The target was the disintegrin domain of the zinc metalloproteinase-disintegrin agkistin from Gloydius halys.

Target sequence: PPVCGNYYLEVGEDCDCGPPANCQNPCCDAATCRLTPGSQCAEGLCCEQCSFMKEGTVCRIARGDDLDDYCNGISAGCPRNPSHA

Starting minibinder sequence: SAELERRERLFRQNKAAVIREIFRELGGRGSDEEARAALRRYLEEEGLPHLIEEQADLFVESFNYFKEHAAAREAAQ

All structures and binding outcomes were computed predictions, not measurements.

## Trial 1: I19→M/F66→R

In the starting binder, the first reference, I19 lay against target Y7, and F66 against target Y7 and Y8. I19→M/F66→R left predicted binding about the same and was not kept. Both new side chains preserved the packing, and R66 added a hydrogen bond to the target Y7 backbone without evident benefit.

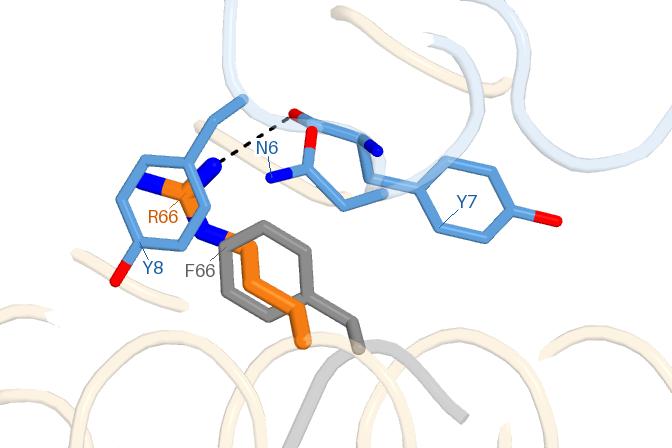
F66→R beside target N6, Y7 and Y8, with the old side chain gray, the new one orange and target residues blue. Dashes in these pictures mark polar contacts in a single prediction; the discussion ignores those that don't recur across predictions.

## Trial 2: K15→R/F66→L

K15→R/F66→L replaced a lysine hydrogen-bonded to target Q24 and the ring contacting target Y7 and Y8. The modelled interface was comparable, and the reference stood. R15 touched target Q24 and bonded to the N22 backbone, while binder S62 lost its bond to N22. L66 reached both tyrosines, suggesting that a ring was dispensable there.

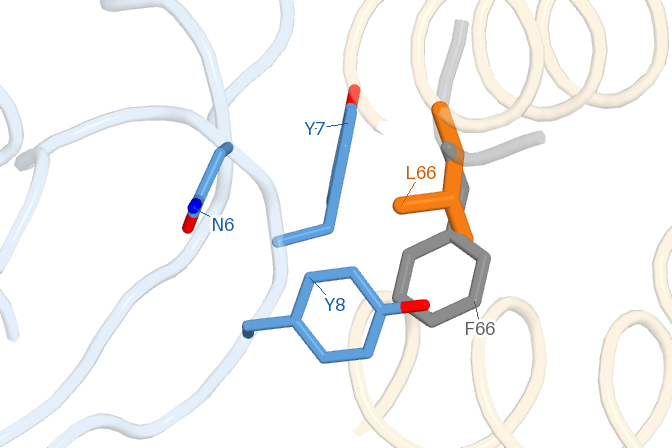
F66→L with target N6, Y7 and Y8.

## Trial 3: E74→A

E74→A removed a helix 3 carboxylate that had no persistent target contact. Predicted binding hardly changed, so E74 stayed. The alanine also made no lasting contact, which probably explained the indifference.

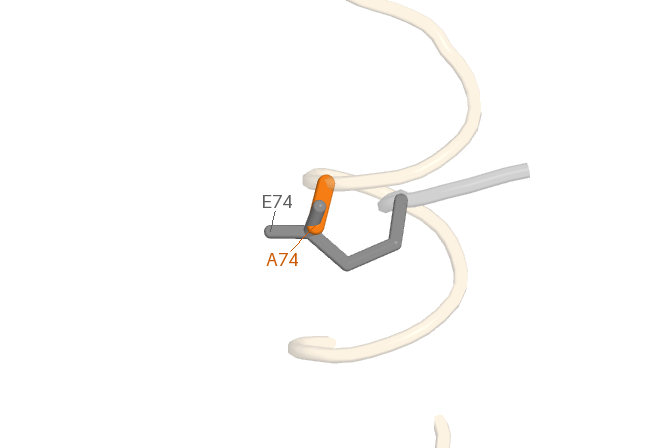
E74→A, with no target residue near enough to show.

## Trial 4: L58→I

L58→I altered a helix 3 residue that only grazed target Q24. The substitution was predicted to be neutral and was dropped. I58 brushed target N22 instead, and binder A17 lost contact with target E43. Moving the side-chain branch apparently mattered little.

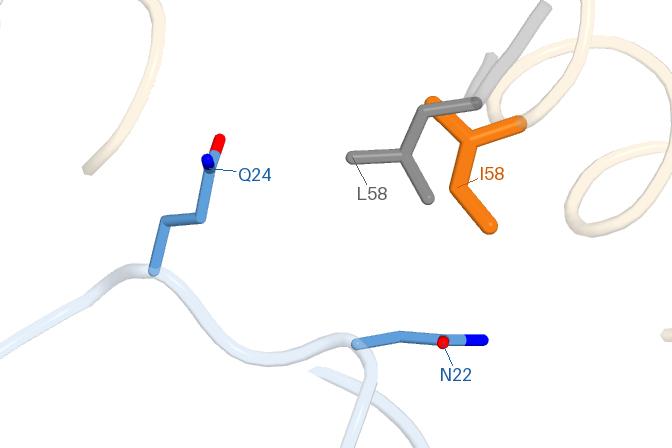
L58→I near target N22 and Q24.

## Trial 5: R9→L/L58→I

R9→L/L58→I combined the same isoleucine with replacement of a helix 1 arginine salt-bridged to target E48. Predicted binding again matched the reference, which was retained. L9 had no stable partner and I58 remained marginal, suggesting that this salt bridge contributed little.

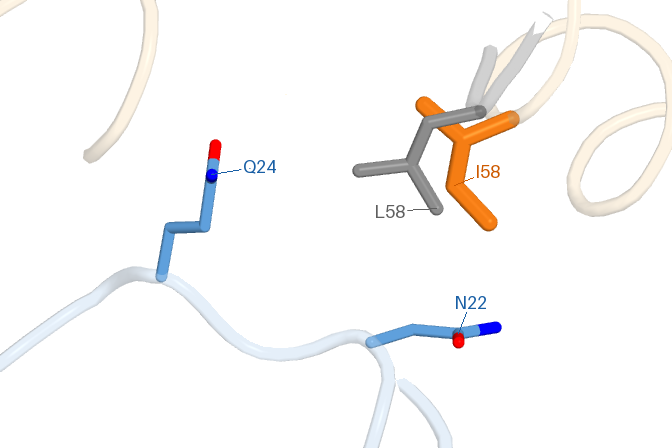
L58→I in the double variant, with target N22 and Q24.

## Trial 6: K15→F/A70→G

Before K15→F/A70→G, binder K15 hydrogen-bonded to target Q24 and A70 rested on target Y8. The variant was predicted to bind more tightly and became the reference. F15 packed against target Y7, while G70 only skimmed target N6 and Y8. Binder Q13 gained contacts with target C27 and the A42 backbone. Aromatic packing or reduced bulk on helix 3 could have helped, but this trial did not separate them.

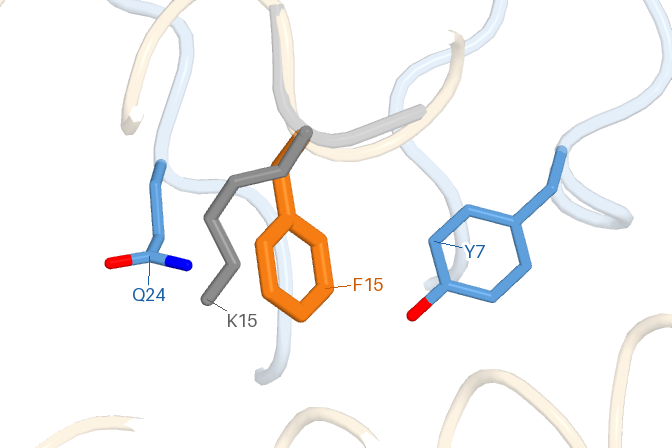
K15→F with target Y7 and Q24.

## Trial 7: S62→H

S62→H enlarged a helix 3 serine that both packed against and hydrogen-bonded to target Y7. The modelled interface deteriorated, and serine was retained. H62 kept both interactions and also touched target N22, so the contacts did not explain the decline. The ring may have been too bulky.

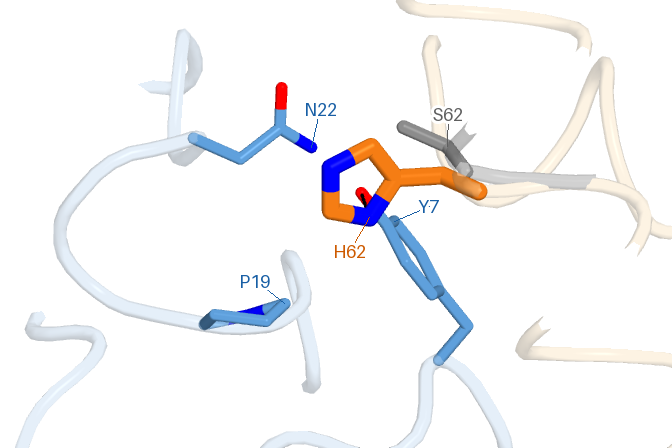
S62→H among target Y7, P19 and N22.

## Trial 8: S62→Y/E74→N

S62→Y/E74→N changed the same serine along with E74, which by now lay against target Y8. The pair was predicted to impair binding and was discarded. Y62 hydrogen-bonded to target N22 instead of Y7, N74 scarcely reached target Y8, and binder F15, L58 and R73 lost packing contacts. This was consistent with crowding at position 62, although N74 may have contributed.

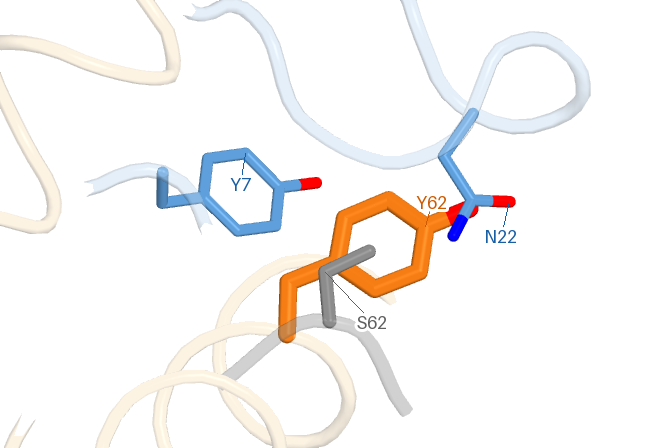
S62→Y with target Y7 and N22.

## Trial 9: Q13→Y

Q13→Y replaced a helix 1 glutamine that packed against target N25, C27 and A42 and bonded to the A42 and C47 backbones. Predicted binding held level, and the reference was unchanged. Y13 kept a main-chain bond to target N25 and lay across N25, P26 and C27, perhaps offsetting the lost hydrogen bonds with ring packing.

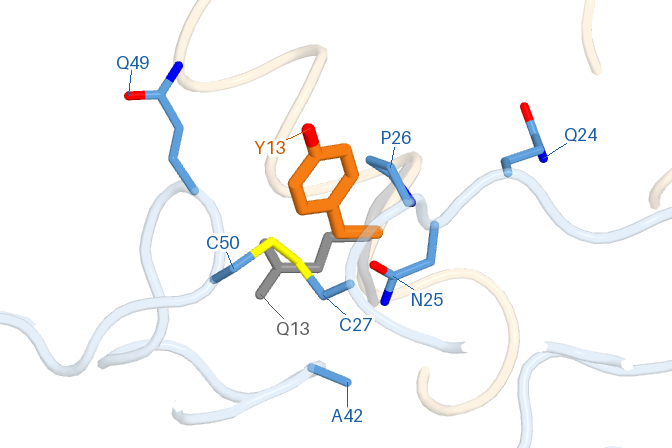
Q13→Y with target residues including N25, P26, C27 and A42.

## Trial 10: Q13→E/L58→K

Q13→E/L58→K put charges in place of that glutamine and of L58, then packed against target N22. The variant was predicted to bind more weakly and was rejected. E13 retained only target N25 as a partner, and K58 grazed target Q24. Glutamate cannot donate hydrogen bonds to backbone carbonyls and lacks tyrosine's broad surface, a plausible cause that was not isolated from K58.

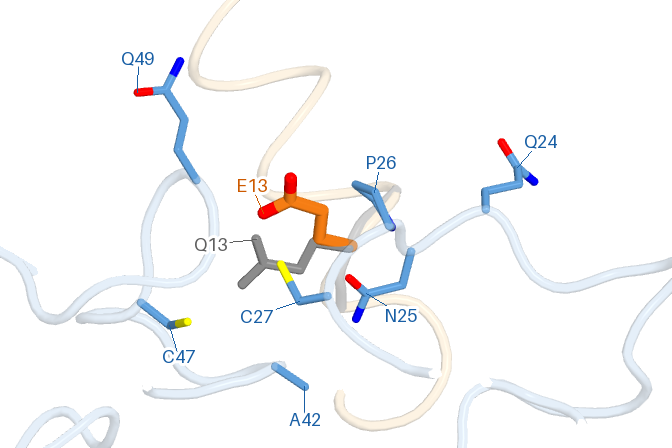
Q13→E with target residues including N25, C27, A42 and C47.

## Trial 11: L10→R

L10→R lengthened a helix 1 side chain that had only just reached target C47. The modelled interface improved, and the substitution was carried forward. R10 hydrogen-bonded to the target L45 and C47 backbones and formed a salt bridge with target E48, as did binder R6. Although binder Q13 lost its bond to C47, arginine appeared well suited to this loop's carbonyls and negative charge.

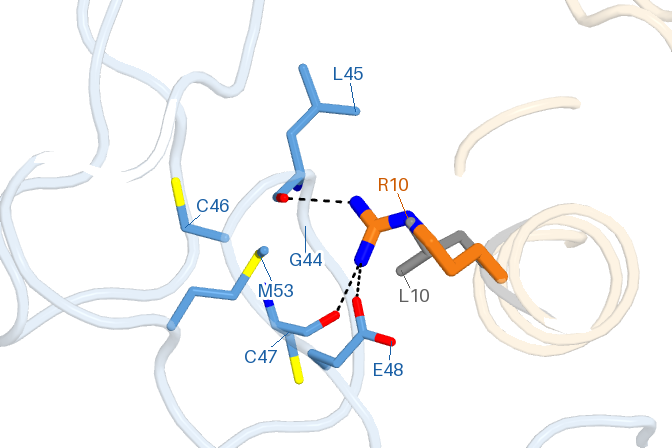
L10→R beside target G44 to E48 and M53.

## Trial 12: E74→A

E74→A was tried again, now in a reference where E74 contacted target Y8. It was predicted to improve binding and was adopted. A74 touched the same tyrosine, with no contact changes to explain the gain. A methyl group may have suited the ring better than a carboxylate, a difference that would not have mattered without contact in trial 3.

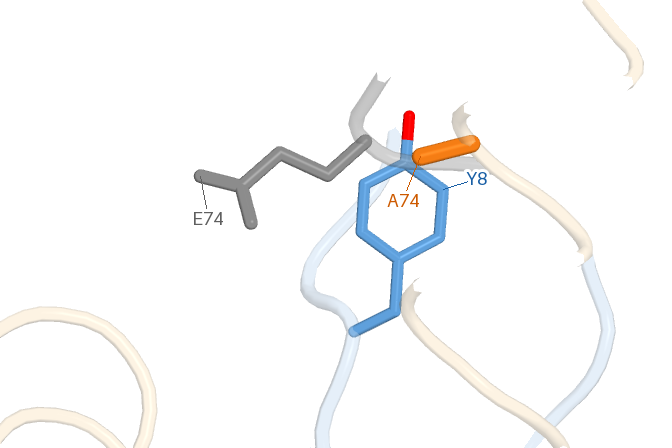
E74→A next to target Y8.

## Trial 13: R12→S/Q55→I

R12→S/Q55→I altered two partners of target Q24: R12 packed against it and Q55 hydrogen-bonded to it. The modelled interface deteriorated sharply, and neither substitution was kept. S12 barely reached target Q24 and N25, I55 had no lasting contact, and binder L58 left target N22. Releasing this loop probably caused the loss, though each substitution's share was unresolved.

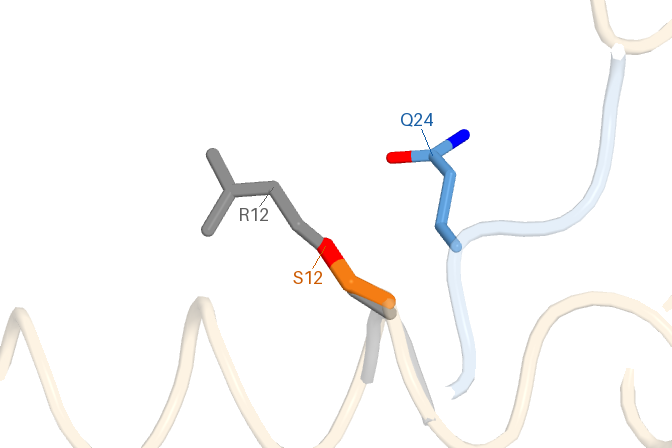
R12→S with target Q24.

## Trial 14: G70→A

G70→A restored the starting alanine where glycine skimmed target N6 and Y8. The variant was predicted to bind far more weakly, so glycine stayed. A70 packed against target Y8, but binder A74 lost that contact and R73 lost target P1 and V3. The added methyl probably held the end of helix 3 away, supporting a role for glycine in trial 6.

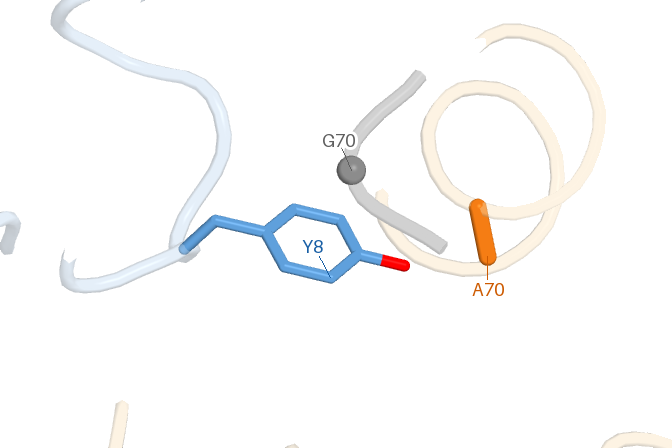
G70→A near target Y8, with the old binder superposed on the new pose.

## Trial 15: R6→I

R6→I removed a helix 1 arginine that packed against target E48 and formed a salt bridge with it. No appreciable change in binding was predicted, and R6 remained. I6 hardly touched E48; binder R10 may have been a sufficient partner for that charge.

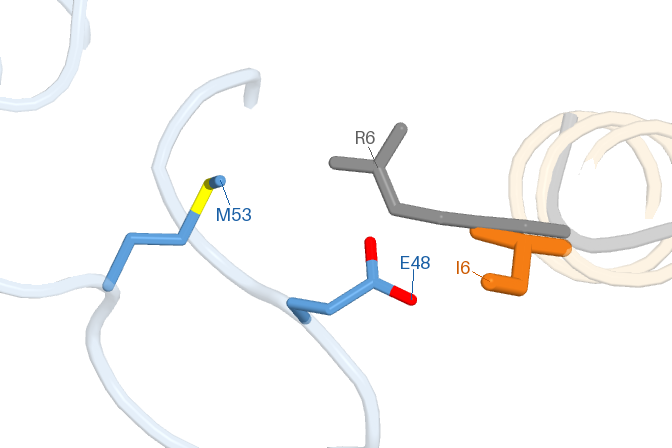
R6→I with target E48 and M53.

## Trial 16: H50→E/E61→N

H50→E/E61→N changed two helix 3 residues: H50 had no regular target contact, and E61 grazed target N22. The pair was predicted to bind more tightly and entered the reference. Neither new residue made a stable contact, although binder R9 gained one with target Q49. The cause was unclear, but moving negative charge away from an acidic target may have helped.

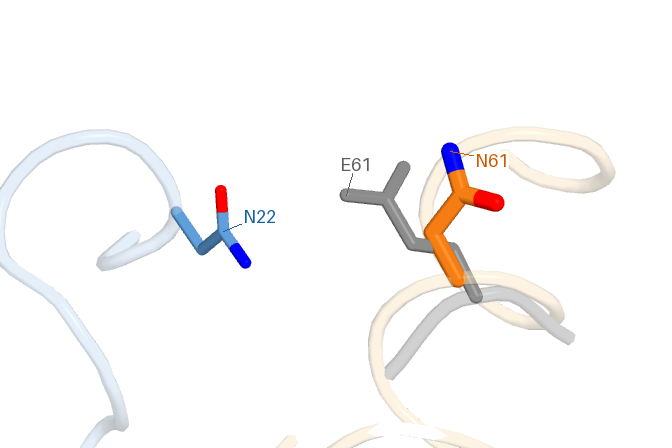
E61→N near target N22.

## Trial 17: G70→A/Q77→K

G70→A/Q77→K replaced the glycine near target N6 and Y8 and the terminal glutamine, which brushed target Y8 and E10. It was predicted to impair binding severely and was discarded. Neither new residue held a contact, and binder R73 and A74 lost the same partners as in trial 14, again implicating alanine at position 70.

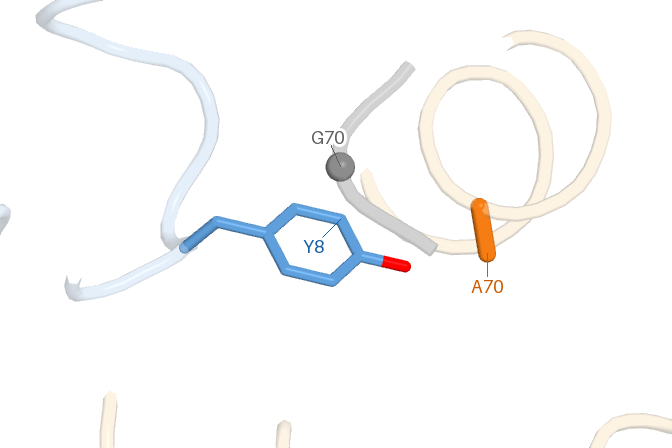
G70→A beside target Y8, with the old binder overlaid on the new pose.

## Trial 18: N14→H/F15→A

Before N14→H/F15→A, binder N14 touched target E43 and bonded to the G44 backbone, while F15 lay against target Y7. The modelled interface improved, and both substitutions were kept. H14 preserved the asparagine's contacts and added packing against G44, whereas A15 only grazed target Q24. Binder N61 and S62 gained hydrogen bonds to target N22. Either the histidine ring or the space freed at position 15 could have been responsible.

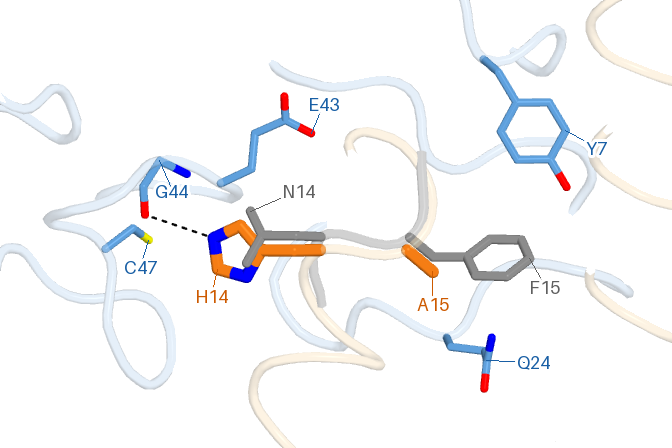
N14→H/F15→A with target Y7, Q24, E43, G44 and C47.

## Trial 19: R12→F

R12→F exchanged the arginine lying against target Q24 for an aromatic residue. Predicted binding was similar, and the reference stood. F12 made the same contact, suggesting that side-chain surface mattered more here than charge.

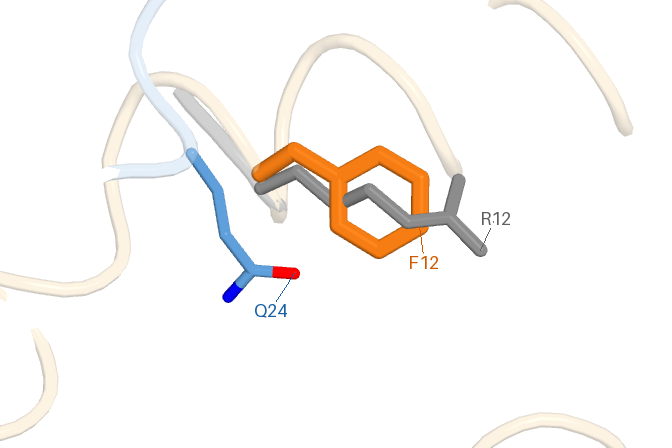
R12→F beside target Q24.

## Final design and target preferences

The best design came from trial 18 and was predicted to bind far more tightly than the start, with a confidently modelled interface. It carried L10→R/N14→H/K15→A/H50→E/E61→N/A70→G/E74→A.

Final sequence: SAELERRERRFRQHAAAVIREIFRELGGRGSDEEARAALRRYLEEEGLPELIEEQADLFVNSFNYFKEHGAARAAAQ

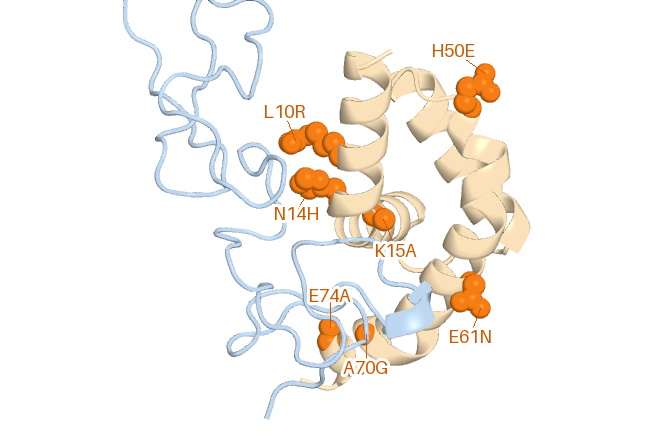
The final complex, with the target pale blue, the binder pale orange and side chains differing from the start as orange spheres.

On helix 1, the predictions favored hydrogen-bond donors facing the target's A42 to E48 loop: R10, Q13 and H14 bonded to its backbone, while R10 and R20 paired with target E48 and E43, respectively. Tyrosine was tolerated at position 13, and the salt bridges from binder R6 and R9 each appeared dispensable.

Target Y7 was surrounded by binder A16, I19, S62, Y65 and F66, a largely nonpolar set with a small hydroxyl side chain preferred at 62. Target N22 and Q24 were met by a large side chain at 12, leucine at 58 and neutral amides at 55 and 61. Near target Y8, the predictions favored glycine at 70 and alanine at 74, with R73 reaching target P1, V3 and E10.

The predictions disfavored even alanine at 70, and rings at 62. They also weighed against shortening residue 12 while removing the amide at 55, and against combining glutamate at 13 with lysine at 58.